Residue replacements in a nanobody designed against a putative bacterial antitoxin

The target was the antitoxin component of a putative bacterial toxin-antitoxin system, possibly a single domain of it: MTAEMQALISYRVEQADEALDSAQSLLERGNYRSVVNRAYYAMFYVVLALLAPMKQQTSRHAWVMTLFDRDFVKMGVFGKDFSRWLHEAFNLRQRSDYQELFTVPVEDAQTVLEHAQQFVAGVKTHITSQLSTSDAGD

The starting binder was a 115-residue nanobody: EVQLVESGGGLVQTGDSLRLSCAASGSGFELRTFAWFRQAPGKQRELVARVGFLNVTTYADFAKVRFTISRDTAKQTVYLQMSSLRPEDTAVYYCAVKFLGRSYWGQGTQVTVSS

Here is the predicted structure of the unmutated complex.
């Protein structure tokens, strides 16, 4: 693992952590639509961190989700709940962005944030385990 | 819940070194971002140093040369090594942790640097 790659991974994880911070603050202020947005981006950014060693530098949301499903969920690295949470958050964010009168109930905002927290923690745990294995082999 | 316990503060003289410790409870130590902050009388709390995921560190400008943040996962402890201490470093030093959108703070430890 090069220092440049490690820095990129850390940057993407910081983006994810900052998005979770924002989502928590927005939830406390009752801005539930924005909670969904920030929670989705938290998951998106940590997947970008996960994909960095594979040299797939894309910000196209559909492709990122496809790679996550193909290379991690289908390979058994993560359970199907992680795929479902990512796709559900994406769809809810899309509805929130395009449907003027769409409202997000507090319960839905709380649920998507909880899923994002578990998702981010699980992906970070995996990244740590992979880097420890690589360091031992190096 | 995460609990943070700082130690290692005290009265020292200009030019001395001091190591602060912050013991953290709870799971997920290596996934967390830890930071040291300080607050001098009449001033706002300010960042001193941060250690995040993969041990990436960030320092305030005043700390870059003289202070080093580190952590020991086996002991679940974060350290702040302070060198060449000056009277303007006198403050209460706080350990903080941020994990998954939540922040927790220790009670603080007083560092006093005399001339």
């Amino acid at each position: 693992m090069t220092a440049e790659m490690q820095a990129l991974i850390s940057y993407r994880v910081e983006q994810a952590d900052e998005a979770l911070d924002s989502a928590q603050s927005l939830l406390e202020r009752g801005n539930y639509r924005s909670v969904v947005n920030r929670a989705y981006y938290a998951m998106f950014y940590v997947v970008l961190a996960l994909l960095a060693p594979m040299k797939q530098q894309t910000s196209r949301h559909a492709w990122v989700m496809t790679l996550f499903d193909r290379d991690f969920v289908k390979m058994g690295v993560f359970g199907k709940d992680f795929s479902r949470w990512l796709h559900e958050a994406f769809n809810l964010r899309q509805r929130s962005d395009y449907q003027e009168l769409f409202t997000v109930p507090v319960e839905d905002a709380q649920t998507v944030l909880e899923h994002a927290q578990q998702f981010v923690a699980g992906v970070k745990t995996h990244i740590t385990s992979q880097l420890s294995t690589s360091d031992a082999g190096d | 819940e995460v609990q943070l316990v700082e130690s290692g503060g005290g009265l020292v003289q200009t030019g001395d070194s001091l190591r602060l410790s912050c013991a953290a409870s709870g799971s997920g130590f290596e996934l967390r971002t830890f930071a040291w902050f300080r607050q001098a009388p009449g001033k706002q709390r300010e960042l001193v140093a941060r250690v995040g995921f993969l041990n990436v560190t960030t320092y305030a400008d005043f700390a870059k040369v003289r202070f080093t943040i580190s952590r020991d996962t086996a002991k679940q402890t974060v350290y702040l090594q302070m060198s060449s201490l000056r009277p303007e470093d006198t403050a209460v030093y706080y350990c903080a942790v941020k994990f998954l959108g939540r922040s927790y703070w220790g009670q603080g430890t007083q560092v006093t640097v005399s001339s």

The site lay on the target's helices, in a stretch from Q6 to Q24 and another from Q117 to L131. Residues are numbered sequentially along each chain, without an antibody numbering scheme. At the start, the binder's L31 in CDR1 met target K124. In CDR2, F53 lay against target V13, K124 and I127, L54 against Q6, I9 and L131, and V56 against S10. In CDR3, L100 met target L20 and Q117.

All structures and binding effects here came from computation, not experiment. Each mutant was made from, and compared with, the parent sequence, meaning the best design up to that point.

F99→W altered a CDR3 residue that had no steady contact with the target. Within the binder, this change increased the predicted affinity. The tryptophan rested on target A121, and binder F53 gained contact with target T128. The larger ring probably reached a surface that alanine's small side chain left open. W99 entered the parent sequence.

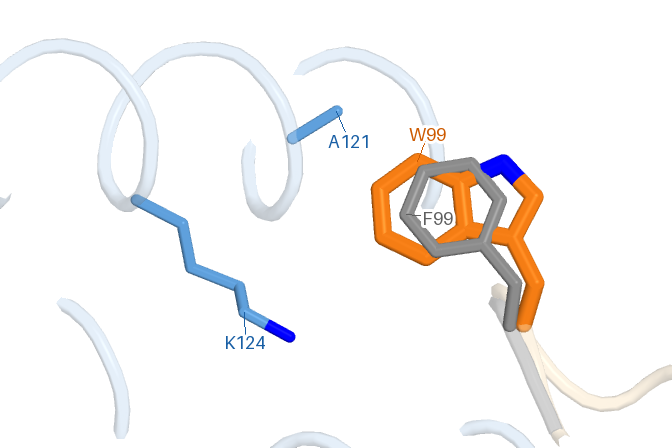
F99→W near target A121 and K124, with the old side chain gray, the new one orange and target residues blue. These views use one predicted model apiece and draw its polar contacts as dashes; the text goes by what most predictions agree on, which may be fewer bonds.

L31→Y replaced the CDR1 leucine that lay against target K124 and hydrogen-bonded to it through the backbone. For this mutant, expected binding was far weaker than the parent's. No reliable pose emerged, so the cause was uncertain, though a long, rigid ring may not have fitted the leucine's space. L31 stayed.

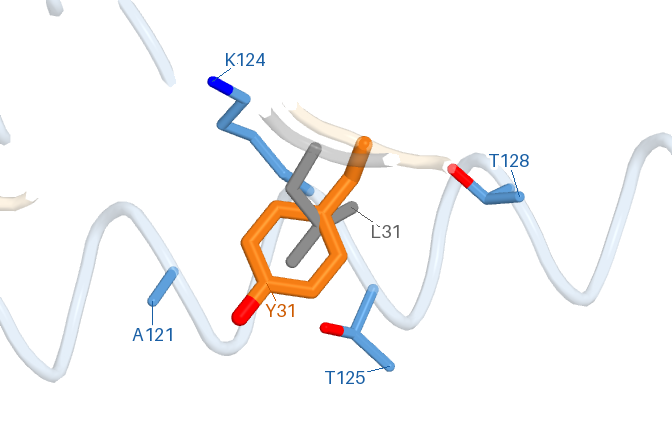
L31→Y beside target A121, K124, T125 and T128.

V56→Q changed a CDR2 valine that only grazed target S10. In summary, it was a large predicted setback. The mutant could not be placed on the target with confidence, and so faint an original contact did not explain the loss. Valine may have helped shape the loop, and it was retained.

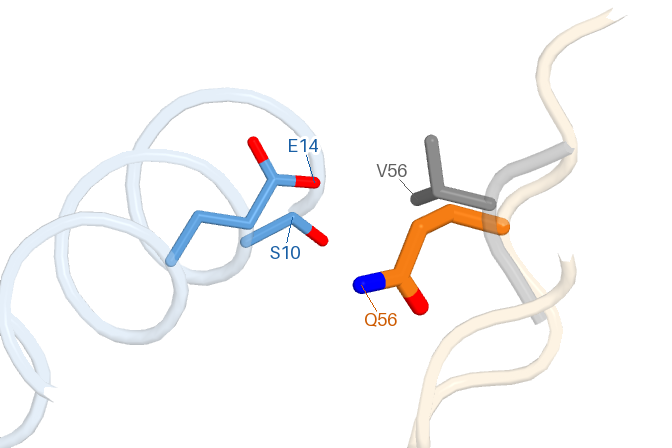
V56→Q near target S10 and E14.

G101→E put an acidic side chain on a CDR3 glycine whose backbone hydrogen-bonded to target D21. With it included, the binder was predicted to fall far short of the parent, and its pose became uncertain. Repulsion from D21 was plausible, but so was a simple lack of room for any side chain. The glycine remained.

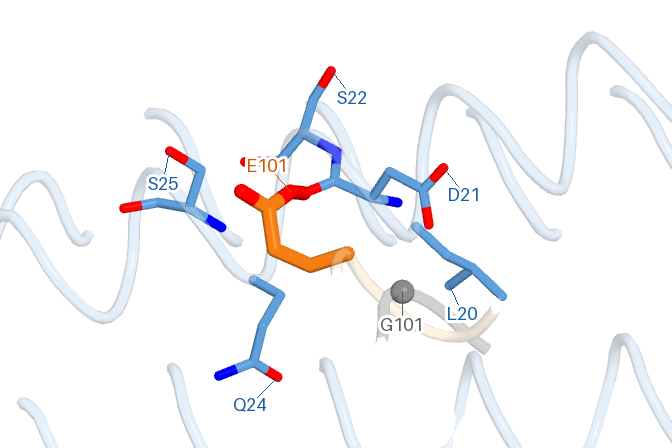
G101→E alongside target L20, D21, S22, Q24 and S25.

F53→Y added a hydroxyl to the CDR2 ring that sat against target V13, K124, I127 and T128, at a position whose backbone hydrogen-bonded to S10. The change left predicted affinity essentially unaltered. Tyrosine kept V13 and K124 and hydrogen-bonded to T128, including its backbone, but lost I127 and the S10 bond. Binder L31 also picked up target T125, and L100 picked up A121. The gains and losses seemed to cancel, and the parent kept F53.

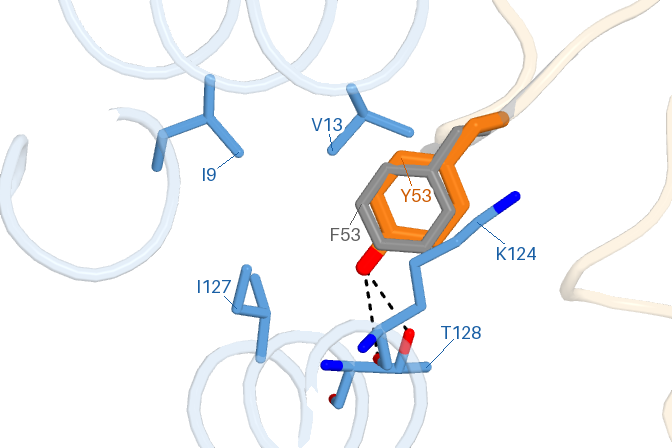
F53→Y among target I9, V13, K124, I127 and T128.

L31→V shortened the CDR1 side chain lying on target K124. For this mutant, modelled binding was weaker than the parent's. Valine preserved both the packing and the backbone hydrogen bond with K124, yet binder F53 lost target T128. Taken with the tyrosine result, this suggested that leucine's particular size and shape helped seat the neighboring loop. The replacement was dropped.

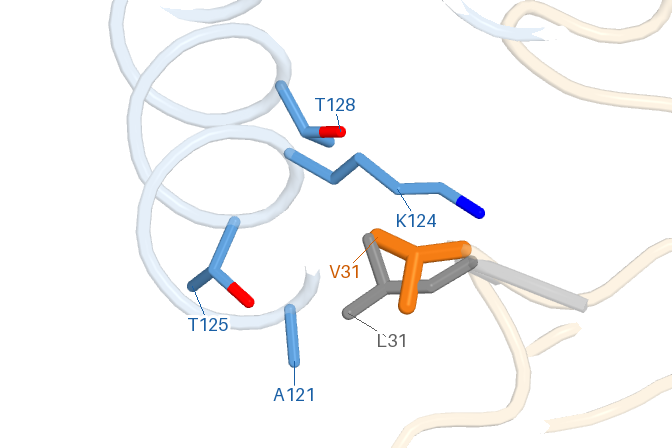
L31→V beside target A121, K124, T125 and T128.

L100→V replaced the CDR3 leucine that rested on target Q117 and formed a backbone hydrogen bond with it. The prediction amounted to a setback. Valine still touched Q117, but the hydrogen bond disappeared, as did the packing of binder F53 on T128, K98 on D21 and W99 on A121. A shorter side chain, branched next to the backbone, may have unsettled the loop and its neighbors. L100 was kept.

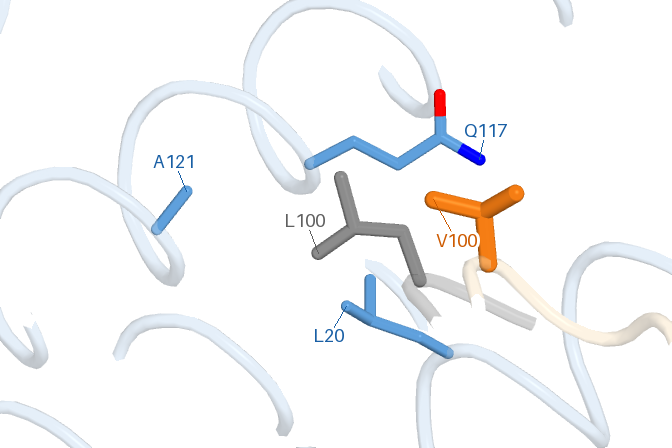
L100→V near target L20, Q117 and A121.

L100→T tested a polar residue of valine's shape at the same contact with target Q117. As long as it was present, the binder was expected to underperform the parent. Threonine held both the packing and the backbone hydrogen bond with Q117, but binder F53, K98 and W99 lost the same contacts as with valine. Keeping that bond was thus not enough, and leucine's length and branching were the likelier requirement. The parent was unchanged.

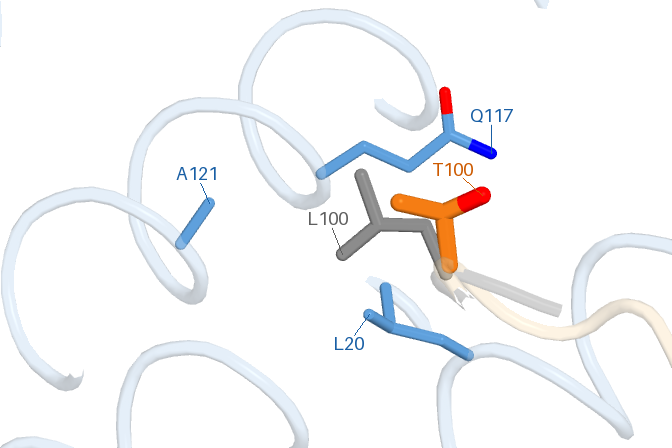
L100→T near target L20, Q117 and A121.

K98→R exchanged one basic CDR3 residue for another, where lysine had lain against target D21 and formed a salt bridge with it. This change raised the binder's computed affinity. Arginine preserved those interactions and added a salt bridge to target E14. Its broad guanidinium group, which can donate hydrogen bonds in several directions, probably suited acidic residues spaced along one helical face. R98 joined W99 in the parent sequence.

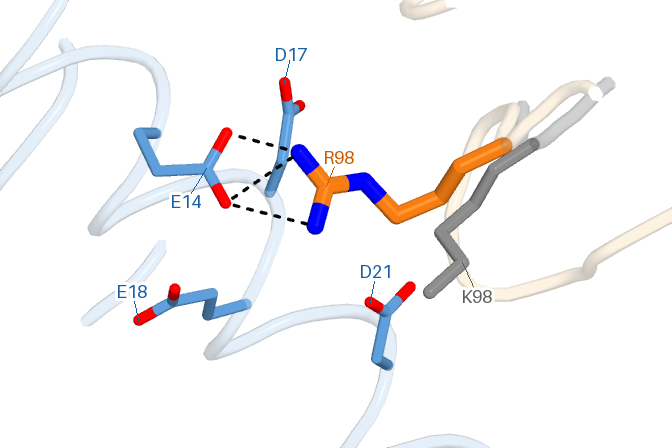
K98→R facing target E14, D17, E18 and D21.

F34→Y added a hydroxyl to a CDR1 residue with no lasting target contact. For this mutant, predicted binding was stronger than the parent's. Tyrosine made no steady contact either, and binder V56 lost its touch on target S10, so the contacts did not account for the gain. An indirect effect on the loops was possible. Y34 was carried forward with R98 and W99.

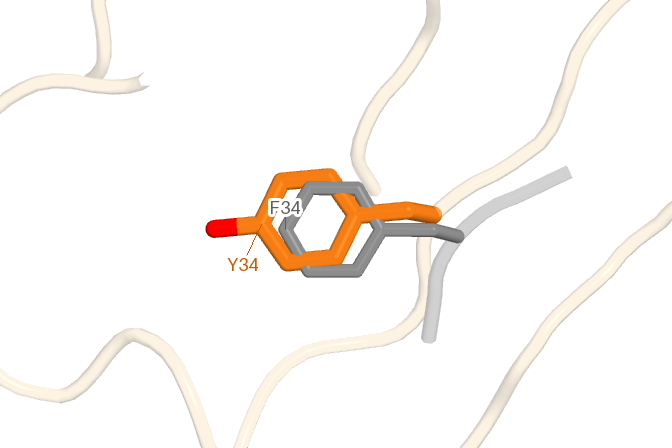
F34→Y, with no target residue close enough to be drawn.

G101→R placed a long, basic side chain where the CDR3 glycine now just brushed target L20, D21 and Q24. The computed result was a major setback. The pose shifted, with arginine lying on target Q24, S25 and E28 and forming a salt bridge to E28. Binder R50 gained a salt bridge to E14 and V56 regained S10, but R98 lost its packing on D21, W99 lost A121, and L100 lost its backbone bond to Q117. Making room for arginine apparently cost more than the new salt bridges repaid, and G101 stayed.

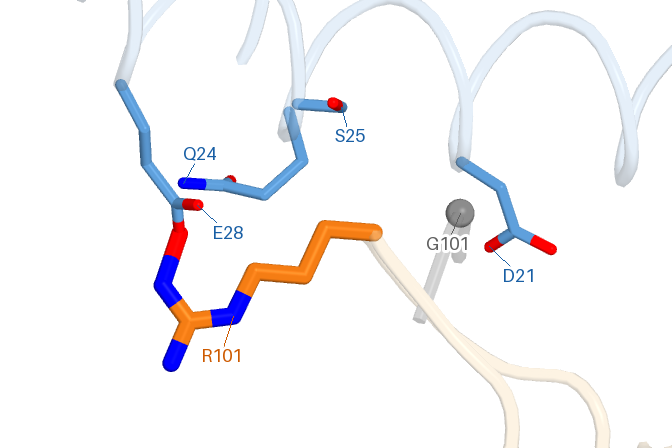
G101→R with target D21, Q24, S25 and E28, the old binder laid onto the new pose.

N55→D introduced a negative charge at a CDR2 position that did not steadily touch the target. With it included, the binder was predicted to track the parent closely. Aspartate likewise found no partner, so the charge probably had little to act on. It was not adopted.

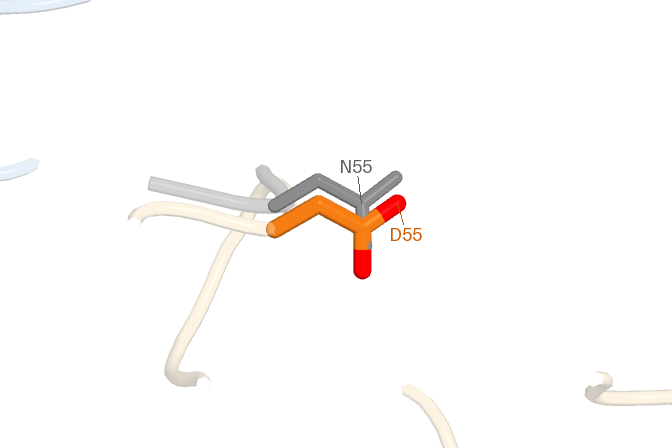
N55→D, with no target residue near enough to show.

T58→S removed a methyl group from another CDR2 residue without a stable target contact. The change did not appreciably alter predicted affinity. Serine also stayed clear of the target, suggesting that the methyl contributed little to the interface. The parent retained T58.

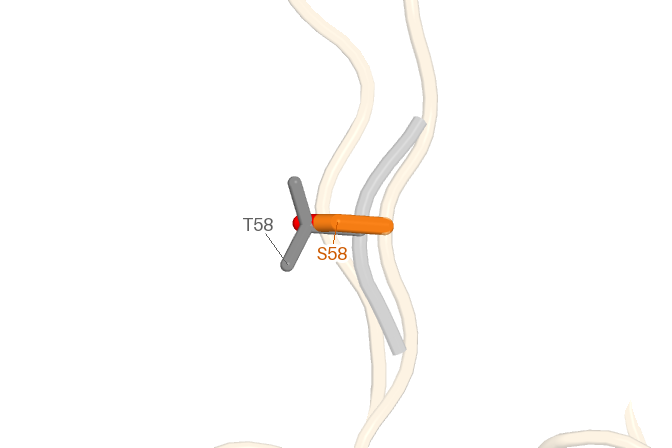
T58→S, with no target residue within drawing range.

F53→Y was then made in the parent carrying Y34, R98 and W99, where the phenylalanine lay against target V13, K124, I127 and T128. Expected binding for this mutant was on par with the parent's. Tyrosine again kept V13 and K124, lost I127 and hydrogen-bonded to T128, this time also bonding to the K124 backbone. Binder L31 gained target T125, and L100 gained L20 and A121. The added contacts may only have offset the lost nonpolar packing and the cost of taking a hydroxyl out of water. F53 remained.

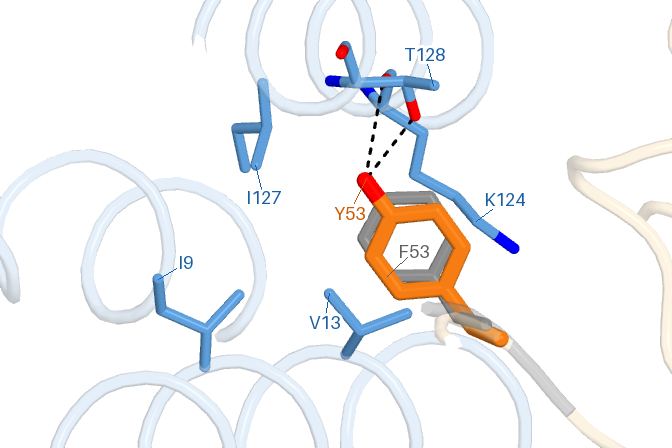
F53→Y surrounded by target I9, V13, K124, I127 and T128.

G101→M offered a flexible, uncharged side chain in place of the glycine skimming target L20, D21 and Q24. In sum, it was a severe predicted setback, and no trustworthy pose was found. Acidic, basic and neutral replacements had now all fared badly, which pointed away from charge and toward crowding, or a backbone shape that glycine adopts most easily. The glycine was kept.

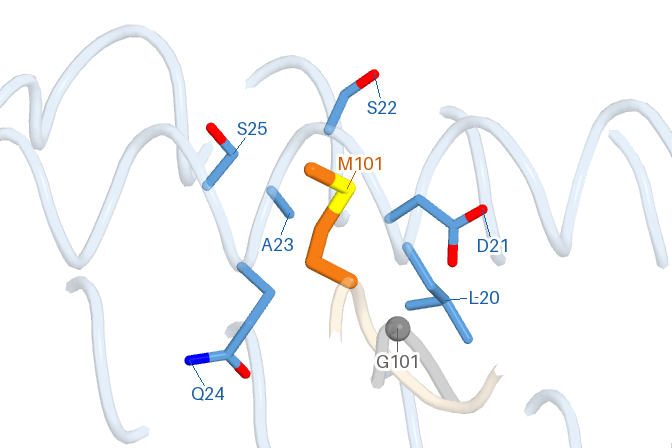
G101→M near target L20, D21, S22, A23, Q24 and S25, the mutant laid onto the earlier design's pose.

R102→Q removed the charge from a CDR3 residue resting on target Q24. With this replacement, the binder was expected to keep pace with the parent. Glutamine still lay against Q24 and added a hydrogen bond to it, while binder L100 gained target A121. Positive charge thus seemed dispensable opposite this neutral amide, but with no clear gain R102 stayed.

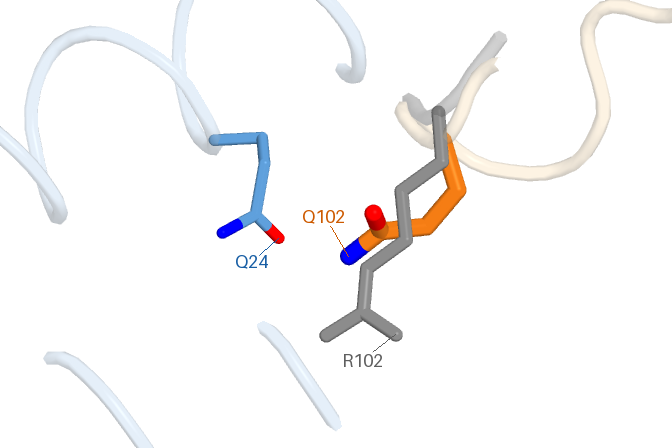
R102→Q next to target Q24.

L100→V was revisited in the parent carrying Y34 and R98, where leucine still lay on target Q117 and hydrogen-bonded to it through the backbone. The change sharply decreased predicted affinity. Valine lost the hydrogen bond and hardly reached Q117, although binder V56 regained target S10. The improved parent did not rescue the shorter side chain, which again suggested a need for leucine's shape. L100 was retained.

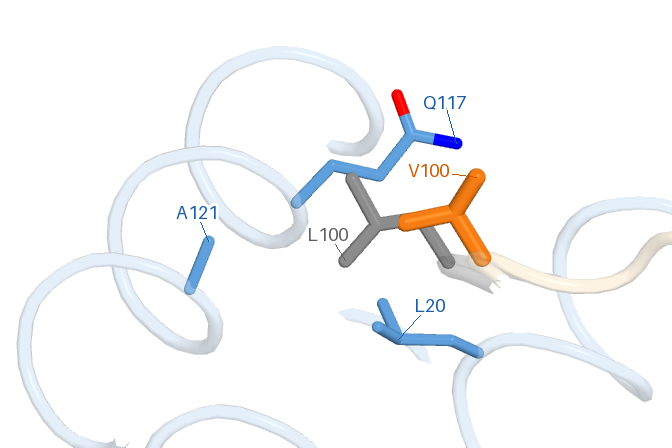
L100→V with target L20, Q117 and A121.

The best design overall carried F34→Y/K98→R/F99→W. It had a confidently modelled interface and was predicted to bind far better than the starting nanobody.

Its sequence was: EVQLVESGGGLVQTGDSLRLSCAASGSGFELRTYAWFRQAPGKQRELVARVGFLNVTTYADFAKVRFTISRDTAKQTVYLQMSSLRPEDTAVYYCAVRWLGRSYWGQGTQVTVSS

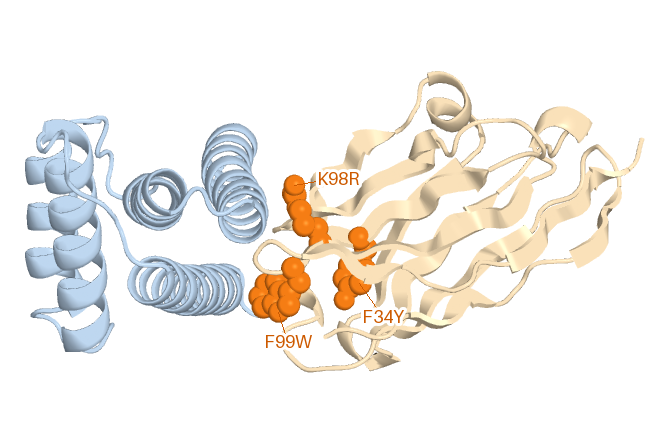
The whole final complex, with the target pale blue, the binder pale orange and the side chains that differ from the start as orange spheres.

For this target, the predictions favored nonpolar side chains of well-matched shape: binder L31 on target K124, an aromatic ring at 53 against V13, K124 and T128, and L100 on Q117. Binder L54 covered target I9 and L131, though it was never varied. In CDR3, they favored arginine at 98 to span the acidic E14 and D21, tryptophan at 99 to reach A121, and glycine at 101, while either arginine or glutamine served at 102 against Q24. Tyrosine was preferred at 34 despite making no steady contact, and conservative replacements at 55 and 58 mattered little. The predictions argued against tyrosine or valine at 31, glutamine at 56, short branched residues at 100, and long side chains of any charge at 101, even one that formed a new salt bridge.